Designing a minibinder for a Micromonosporaceae DUF3455 domain-containing protein

The binder covers a broad surface of strands and loops on its target, a DUF3455 domain-containing protein from Micromonosporaceae. Two binder helices rest on hydrophobic and charged side chains, while a long binder strand pairs with the target's backbone.

Target sequence: GGPPGGYTGASTPEAQLLGTGGRIHHFAGPSWQSVRDGSLVTATKVKDTPRTGTIPELLLQVNSHTGKGVLSKADYVSRLYTSGGVAPAGACAAGDKTSVPYQALYVFWDAPAA

Starting binder, 68 residues: YRPLTEDDFDELLALPPRPPSPALGDDDFLFFERNASAIERWARERGKRPAVPPAVVRGFLVYEAPPQ

Predicted complex (target, then binder):
Amino acid sequence: GGPPGGYTGASTPEAQLLGTGGRIHHFAGPSWQSVRDGSLVTATKVKDTPRTGTIPELLLQVNSHTGKGVLSKADYVSRLYTSGGVAPAGACAAGDKTSVPYQALYVFWDAPAA
Amino acid sequence: YRPLTEDDFDELLALPPRPPSPALGDDDFLFFERNASAIERWARERGKRPAVPPAVVRGFLVYEAPPQ
Repeated sequence: GGPPGGYTGASTPEAQLLGTGGRIHHFAGPSWQSVRDGSLVTATKVKDTPRTGTIPELLLQVNSHTGKGVLSKADYVSRLYTSGGVAPAGACAAGDKTSVPYQALYVFWDAPAA
Repeated sequence: YRPLTEDDFDELLALPPRPPSPALGDDDFLFFERNASAIERWARERGKRPAVPPAVVRGFLVYEAPPQ
């Protein structure tokens, strides 16, 4: 079976972000891609901050841009006002997978390096 | 526009209003709209710019138990 404390590994996102800038697909990498124009960024976590009862809030620095479009100027990504997403407690079998719903507000920042 | 530092992130996390997130559900648009507006005001005042307007997600995180 799995470890006694349940799921302890990294999570993989599968999400659609909605806003007035269009729909953005968020997936493994972590990666974000505009559905409208195909511009894509990947990022590396710089900081996490606990938020009681939810997954942490995050600051990430973009490390890759592909294509041209609305995400081409993004240099940082923040995940704010999170809810849900916490891995289930308890034991699990080796190799088990579970999908956990979450909500958040994402902001992509045009903020070139210092 | 200026770089987004860890101190800037700490300021973002301290912005009012800072209520607990709503429970997962369909009817949280007003909560996110208010918070997005506060973030955009903060950005204008500090010479920072979202590359796109803030975006709301309802999605999934997939967890996998270790193979052992």

All structures and binding outcomes here are computed, and none has been checked by experiment. Each candidate makes substitutions in the parent, the best binder so far.

1. Problem: Should F9L/I39R/L61R be considered a gain-of-binding variant? Solution: No, a large loss is predicted. In the parent, binder Phe9 and Ile39 touch target Leu80, and binder Leu61 sits against target Pro13, Ile55 and Tyr102. The candidate cannot be placed reliably. Charges at two hydrophobic sites are a plausible cause, but no substitution is tested alone.

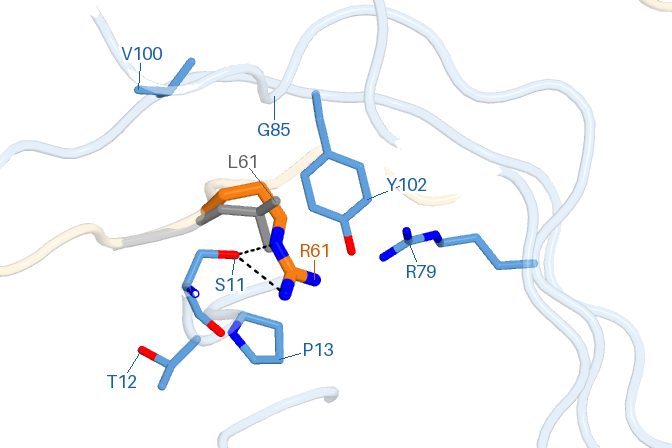
L61R is shown near target Pro13, Val100 and Tyr102, with the old side chain gray, the new one orange and target residues blue. These views use one predicted model apiece and draw its polar contacts as dashes; only those that persist from model to model count as bonds in the text.

2. Problem: Is L24N/Y63L/P66F a stronger or weaker binder than the parent? Solution: Neither; it is predicted to be about on par. Binder Asn24 gives up leucine's packing around target Pro101, and binder Leu63 loses the hydrogen bond to target Gly85 but keeps its strand pairing. Binder Phe66 finds target Gly6 and Ala94, perhaps compensating. The parent stays.

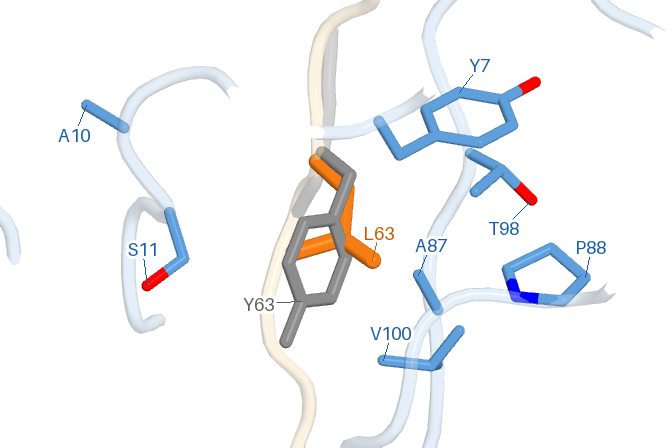
Y63L is shown among target Tyr7, Ser11, Ala87 and Val100.

3. Problem: Which binds more tightly, G25Q/A36I/I39Y or the parent? Solution: The parent is expected to. Binder Tyr39 gains a hydrogen bond to target Tyr81 but abandons target Val107 and Trp109, which may suit isoleucine better. Binder Gln25 and Ile36 make little or no contact, though either could contribute.

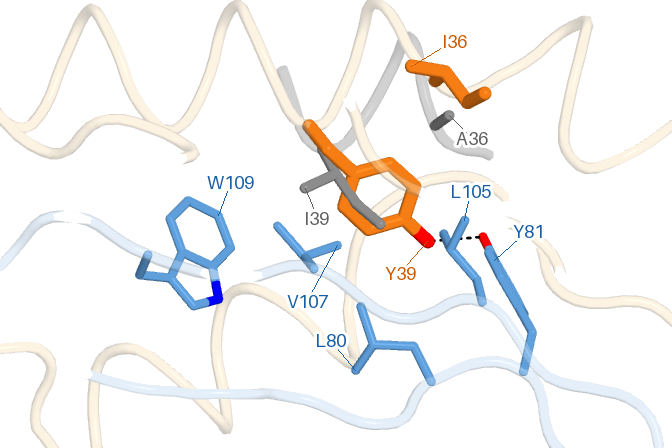
I39Y and A36I appear with target Leu80, Tyr81, Val107 and Trp109.

4. Problem: Does M at binder position 4, the L4M substitution, gain binding? Solution: Yes, a gain is predicted, and it is carried forward. Like leucine, binder Met4 lies against target Tyr76 and Trp109. Its flexible chain may fit these rings better, but the unchanged partners leave the gain unexplained.

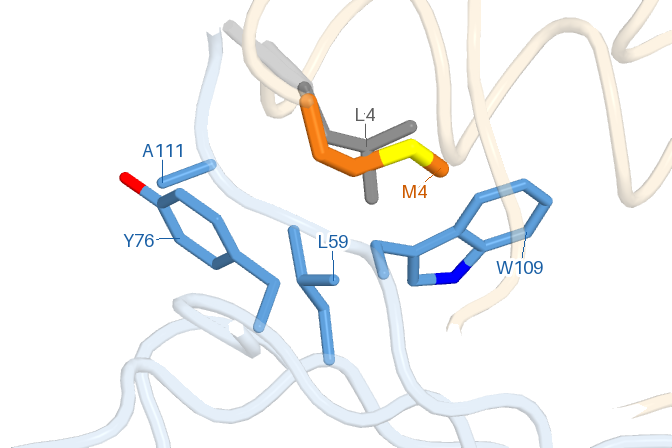
L4M is shown beside target Leu59, Tyr76 and Trp109.

5. Problem: Is R49E/P53L stronger or weaker than the parent? Solution: It is predicted to be weaker. Binder Glu49 keeps the backbone hydrogen bond to target Asp110 but loses arginine's packing and salt bridge, a likely cost. Binder Leu53 makes firmer contact with target Thr20, and its own effect is unknown.

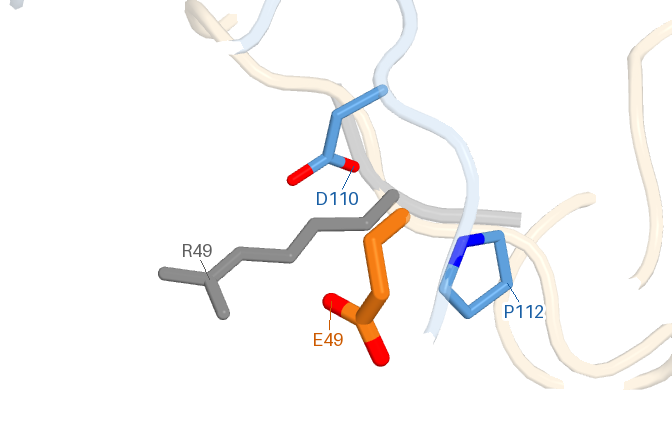
R49E appears beside target Asp110 and Pro112.

6. Problem: Compare F60Y with the parent: which binds more tightly? Solution: Neither; they look equivalent as modelled, so the parent stays. Both rings rest on target Ser99, Val100 and Pro101, and the added hydroxyl finds no target partner.

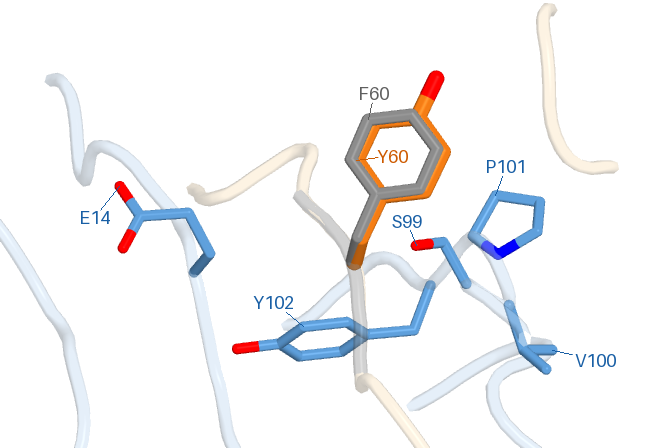
F60Y is shown with target Glu14, Ser99, Val100 and Pro101.

7. Problem: Should R49A be considered a gain-of-binding variant? Solution: No, it is predicted to lose binding. Binder Ala49 keeps only the backbone bond to target Asp110. Since alanine adds no repelling charge, losing arginine's side-chain contact could explain both this result and candidate 5.

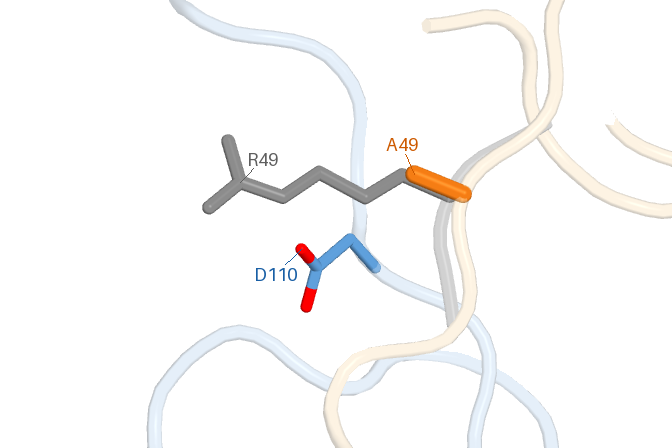
R49A appears next to target Asp110.

8. Problem: Is V57A a stronger or weaker binder than the parent? Solution: Stronger, by prediction, and it becomes the parent. Binder Ala57 still touches target Leu17 and Tyr106 but sheds packing on Ala15, Tyr102 and Ala104. Neighbouring binder Arg58 gains a backbone hydrogen bond to target Gln16, suggesting that a smaller side chain lets the strands settle together.

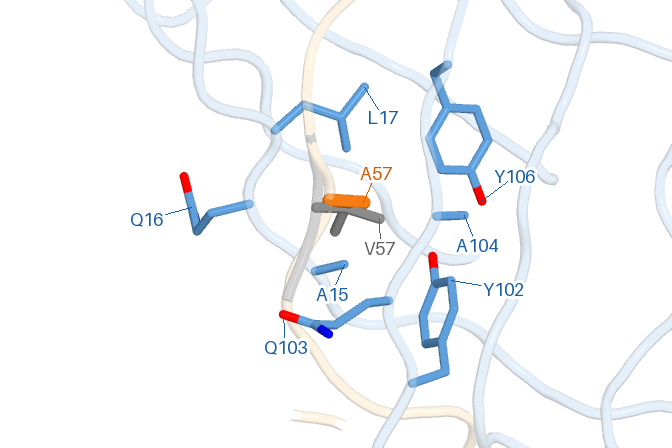
V57A is shown among target Ala15, Gln16, Leu17 and Tyr106.

9. Problem: Which binds more tightly, A65S or the parent? Solution: Neither, in the predictions. Binder Ser65 hydrogen-bonds to the backbone of target Ala93, Gly95 and Asp96 but loses alanine's packing on Cys92 and Asp96. The trade appears even, and alanine stays.

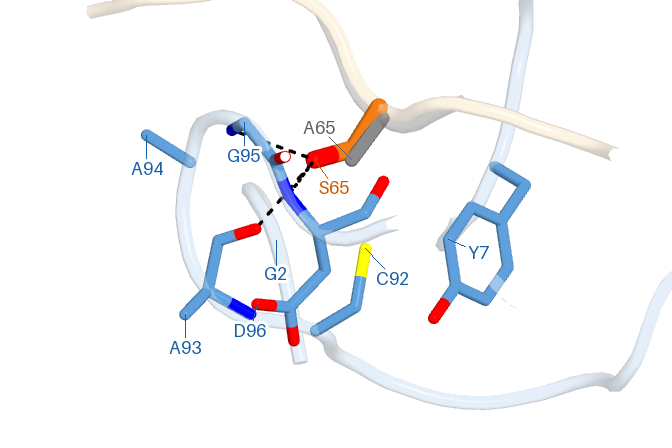
A65S appears with target Tyr7, Cys92, Ala93, Gly95 and Asp96.

10. Problem: Does L13E/N35E count as a gain-of-binding variant? Solution: No, predicted binding is about unchanged, and neither substitution is kept. Binder Glu13 gains a hydrogen bond to target Thr49, possibly offset by repulsion from target Glu57, against which leucine packs. Binder Glu35 preserves asparagine's contacts with target Tyr81.

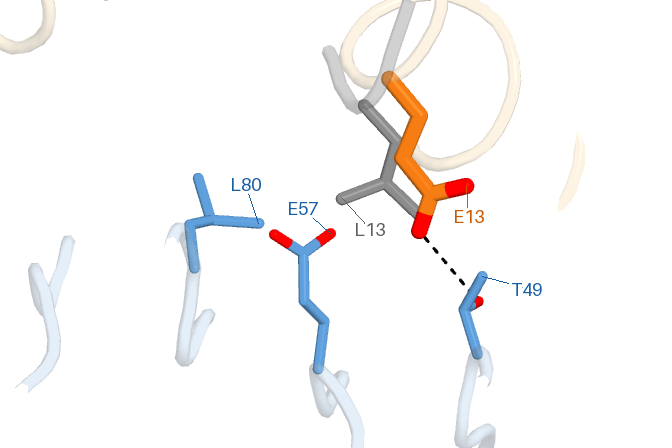
L13E is shown near target Thr49, Glu57 and Leu80.

11. Problem: Is P20S/G59W/E64S stronger or weaker than the parent? Solution: Its modelled binding is weaker. Binder Trp59 leans on target Pro101 and Gln103 but loses glycine's backbone bond to Tyr102, so bulk may disturb the pairing. Binder Ser64 gives up packing on target Lys97, another possible cost, while binder position 20 remains peripheral.

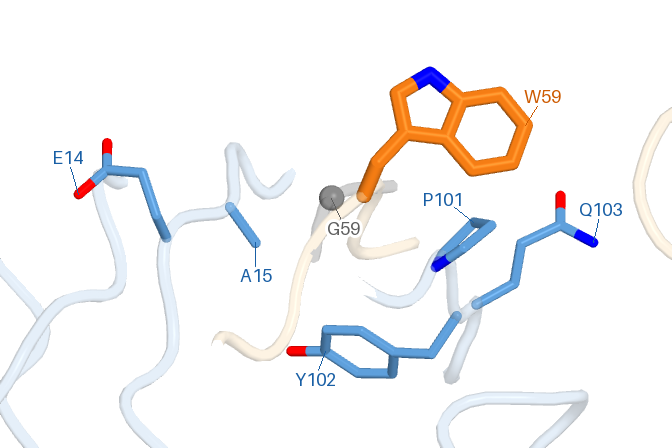
G59W appears with target Pro101, Tyr102 and Gln103.

12. Problem: Compare F32Y/A55E with the parent: which binds more tightly? Solution: The candidate is predicted to, and both substitutions are kept. Binder Tyr32 stays on target Leu105 and adds a hydrogen bond to the backbone of target Tyr81. Binder Glu55 reaches beyond target Leu17 to Leu18, Gly19 and Ile24, and bonds to the target's backbone at Gly22. Either pairing of a polar tip with backbone could help.

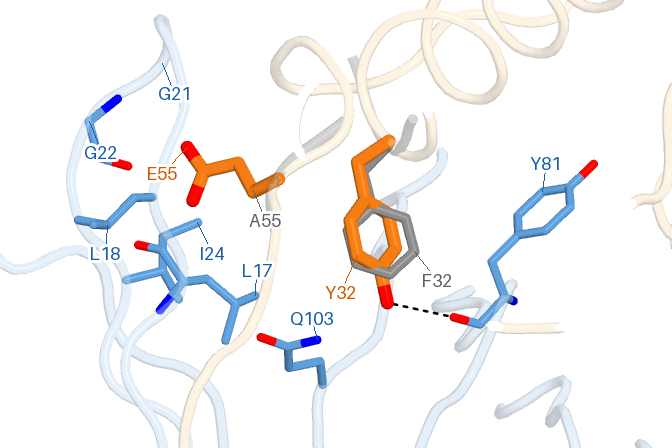
A55E and F32Y are shown with target Leu17, Gly22, Ile24 and Tyr81.

13. Problem: Should Y1R/P50L/V62T be considered a gain-of-binding variant? Solution: Yes, it gains predicted binding, and all three carry forward. Binder Arg1 trades tyrosine's hydrogen bond to target Ala111 for a salt bridge with target Asp110. Binder Thr62, shaped like valine, adds a hydrogen bond to target Ser99. Binder Leu50 covers target Val107 and Trp109, as proline does. The credit cannot be divided.

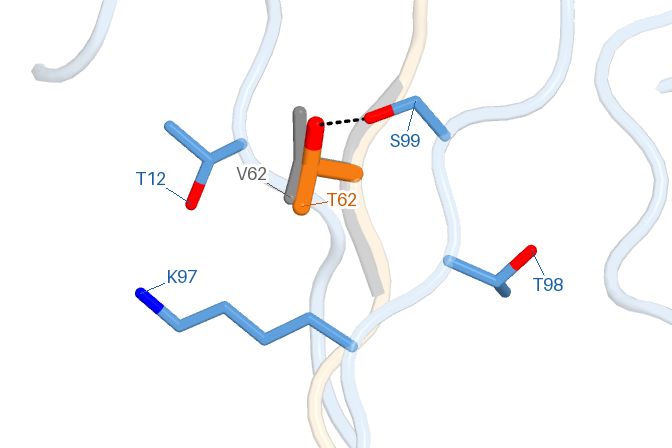
V62T appears beside target Thr12 and Ser99.

14. Problem: Is R18P/F60Y/L61H stronger or weaker than the parent? Solution: It is expected to be weaker. Binder Pro18 loses arginine's salt bridge to target Glu57 and hydrogen bond to target Tyr81, and nearby loop bonds disappear too. Binder His61 bonds to target Ser11 but puts a polar ring in leucine's largely hydrophobic site. These two are likelier causes than F60Y, which is neutral in candidate 6.

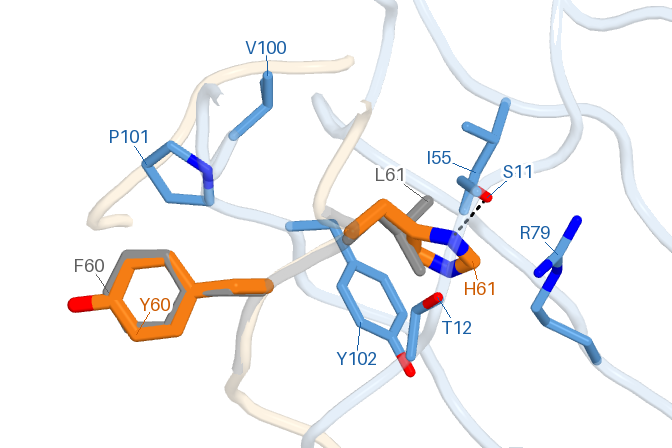
L61H and F60Y are shown among target Ser11, Ile55, Val100 and Tyr102.

15. Problem: Which binds more tightly, P22L/E64G/Q68N or the parent? Solution: The parent does, as computed. Binder Leu22 loses proline's backbone bond to target Ser83. Binder Gly64 only grazes target Lys97, where glutamate packs, and may loosen the strand. Either loss could matter; binder position 68 has little contact before or after.

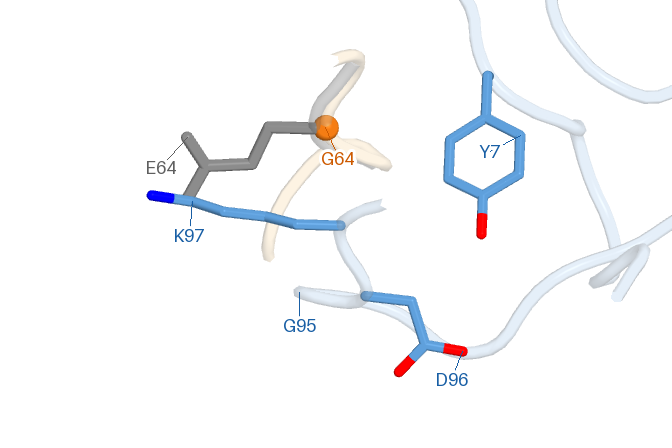
E64G appears near target Tyr7, Asp96 and Lys97.

16. Problem: Is A57V a gain-of-binding variant? Solution: No, predicted binding falls sharply. Binder Val57 regains packing on target Ala15, Tyr102 and Ala104, but the backbone bond between binder Arg58 and target Gln16 disappears. This mirrors candidate 8 and suggests that branched valine wedges the strands apart.

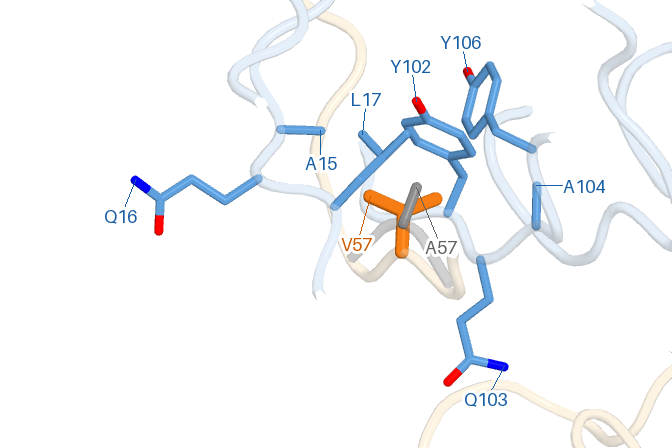
A57V is shown among target Ala15, Gln16, Tyr102 and Ala104.

17. Problem: Is F60Y stronger or weaker than the current parent? Solution: Neither; predicted binding is about on par, and phenylalanine stays. Binder Tyr60 keeps the backbone bond to target Glu14 and the packing on target Ser99, Val100 and Pro101. Either ring seems to serve.

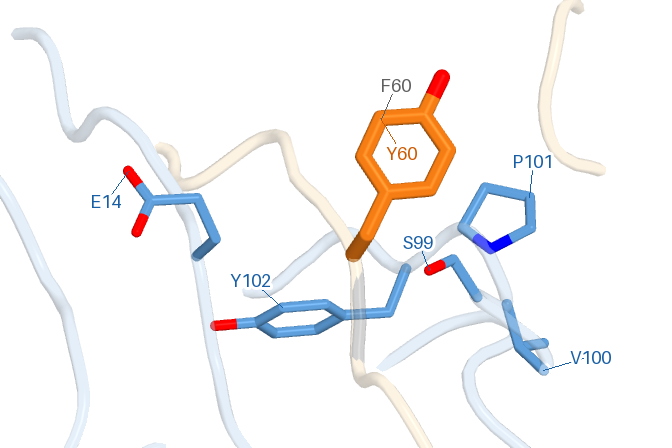
F60Y appears with target Glu14, Ser99, Val100 and Pro101.

The best design is candidate 13, which carries Y1R, L4M, F32Y, P50L, A55E, V57A and V62T. It is predicted to bind far better than the start, with a confidently modelled interface.

Final sequence: RRPMTEDDFDELLALPPRPPSPALGDDDFLFYERNASAIERWARERGKRLAVPPEVARGFLTYEAPPQ

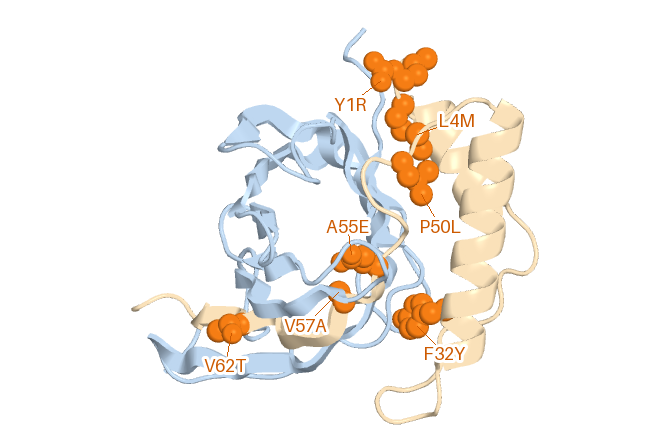
The final complex shows the target in pale blue, the binder in pale orange and side chains that differ from the start as orange spheres.

Against this target, the predictions favor a closely paired binder strand from positions 55 to 65, with small alanine at 57 and an aromatic ring at 60. Single substitutions also support binder Met4 against target Tyr76 and Trp109, and binder Arg49 beside target Asp110.

Less certainly, grouped substitutions favor hydrophobic Phe9, Ile39 and Leu61 in the binder, along with Arg18, Gly59 and Glu64. They also favor polar groups that reach target partners, as binder Arg1, Tyr32, Glu55 and Thr62 do. The predictions argue against bulk at binder positions 57 and 59, charged or polar replacements at 39 and 61, and removing arginine at 49. Extra packing appears to be a poor trade when it costs a hydrogen bond between strands.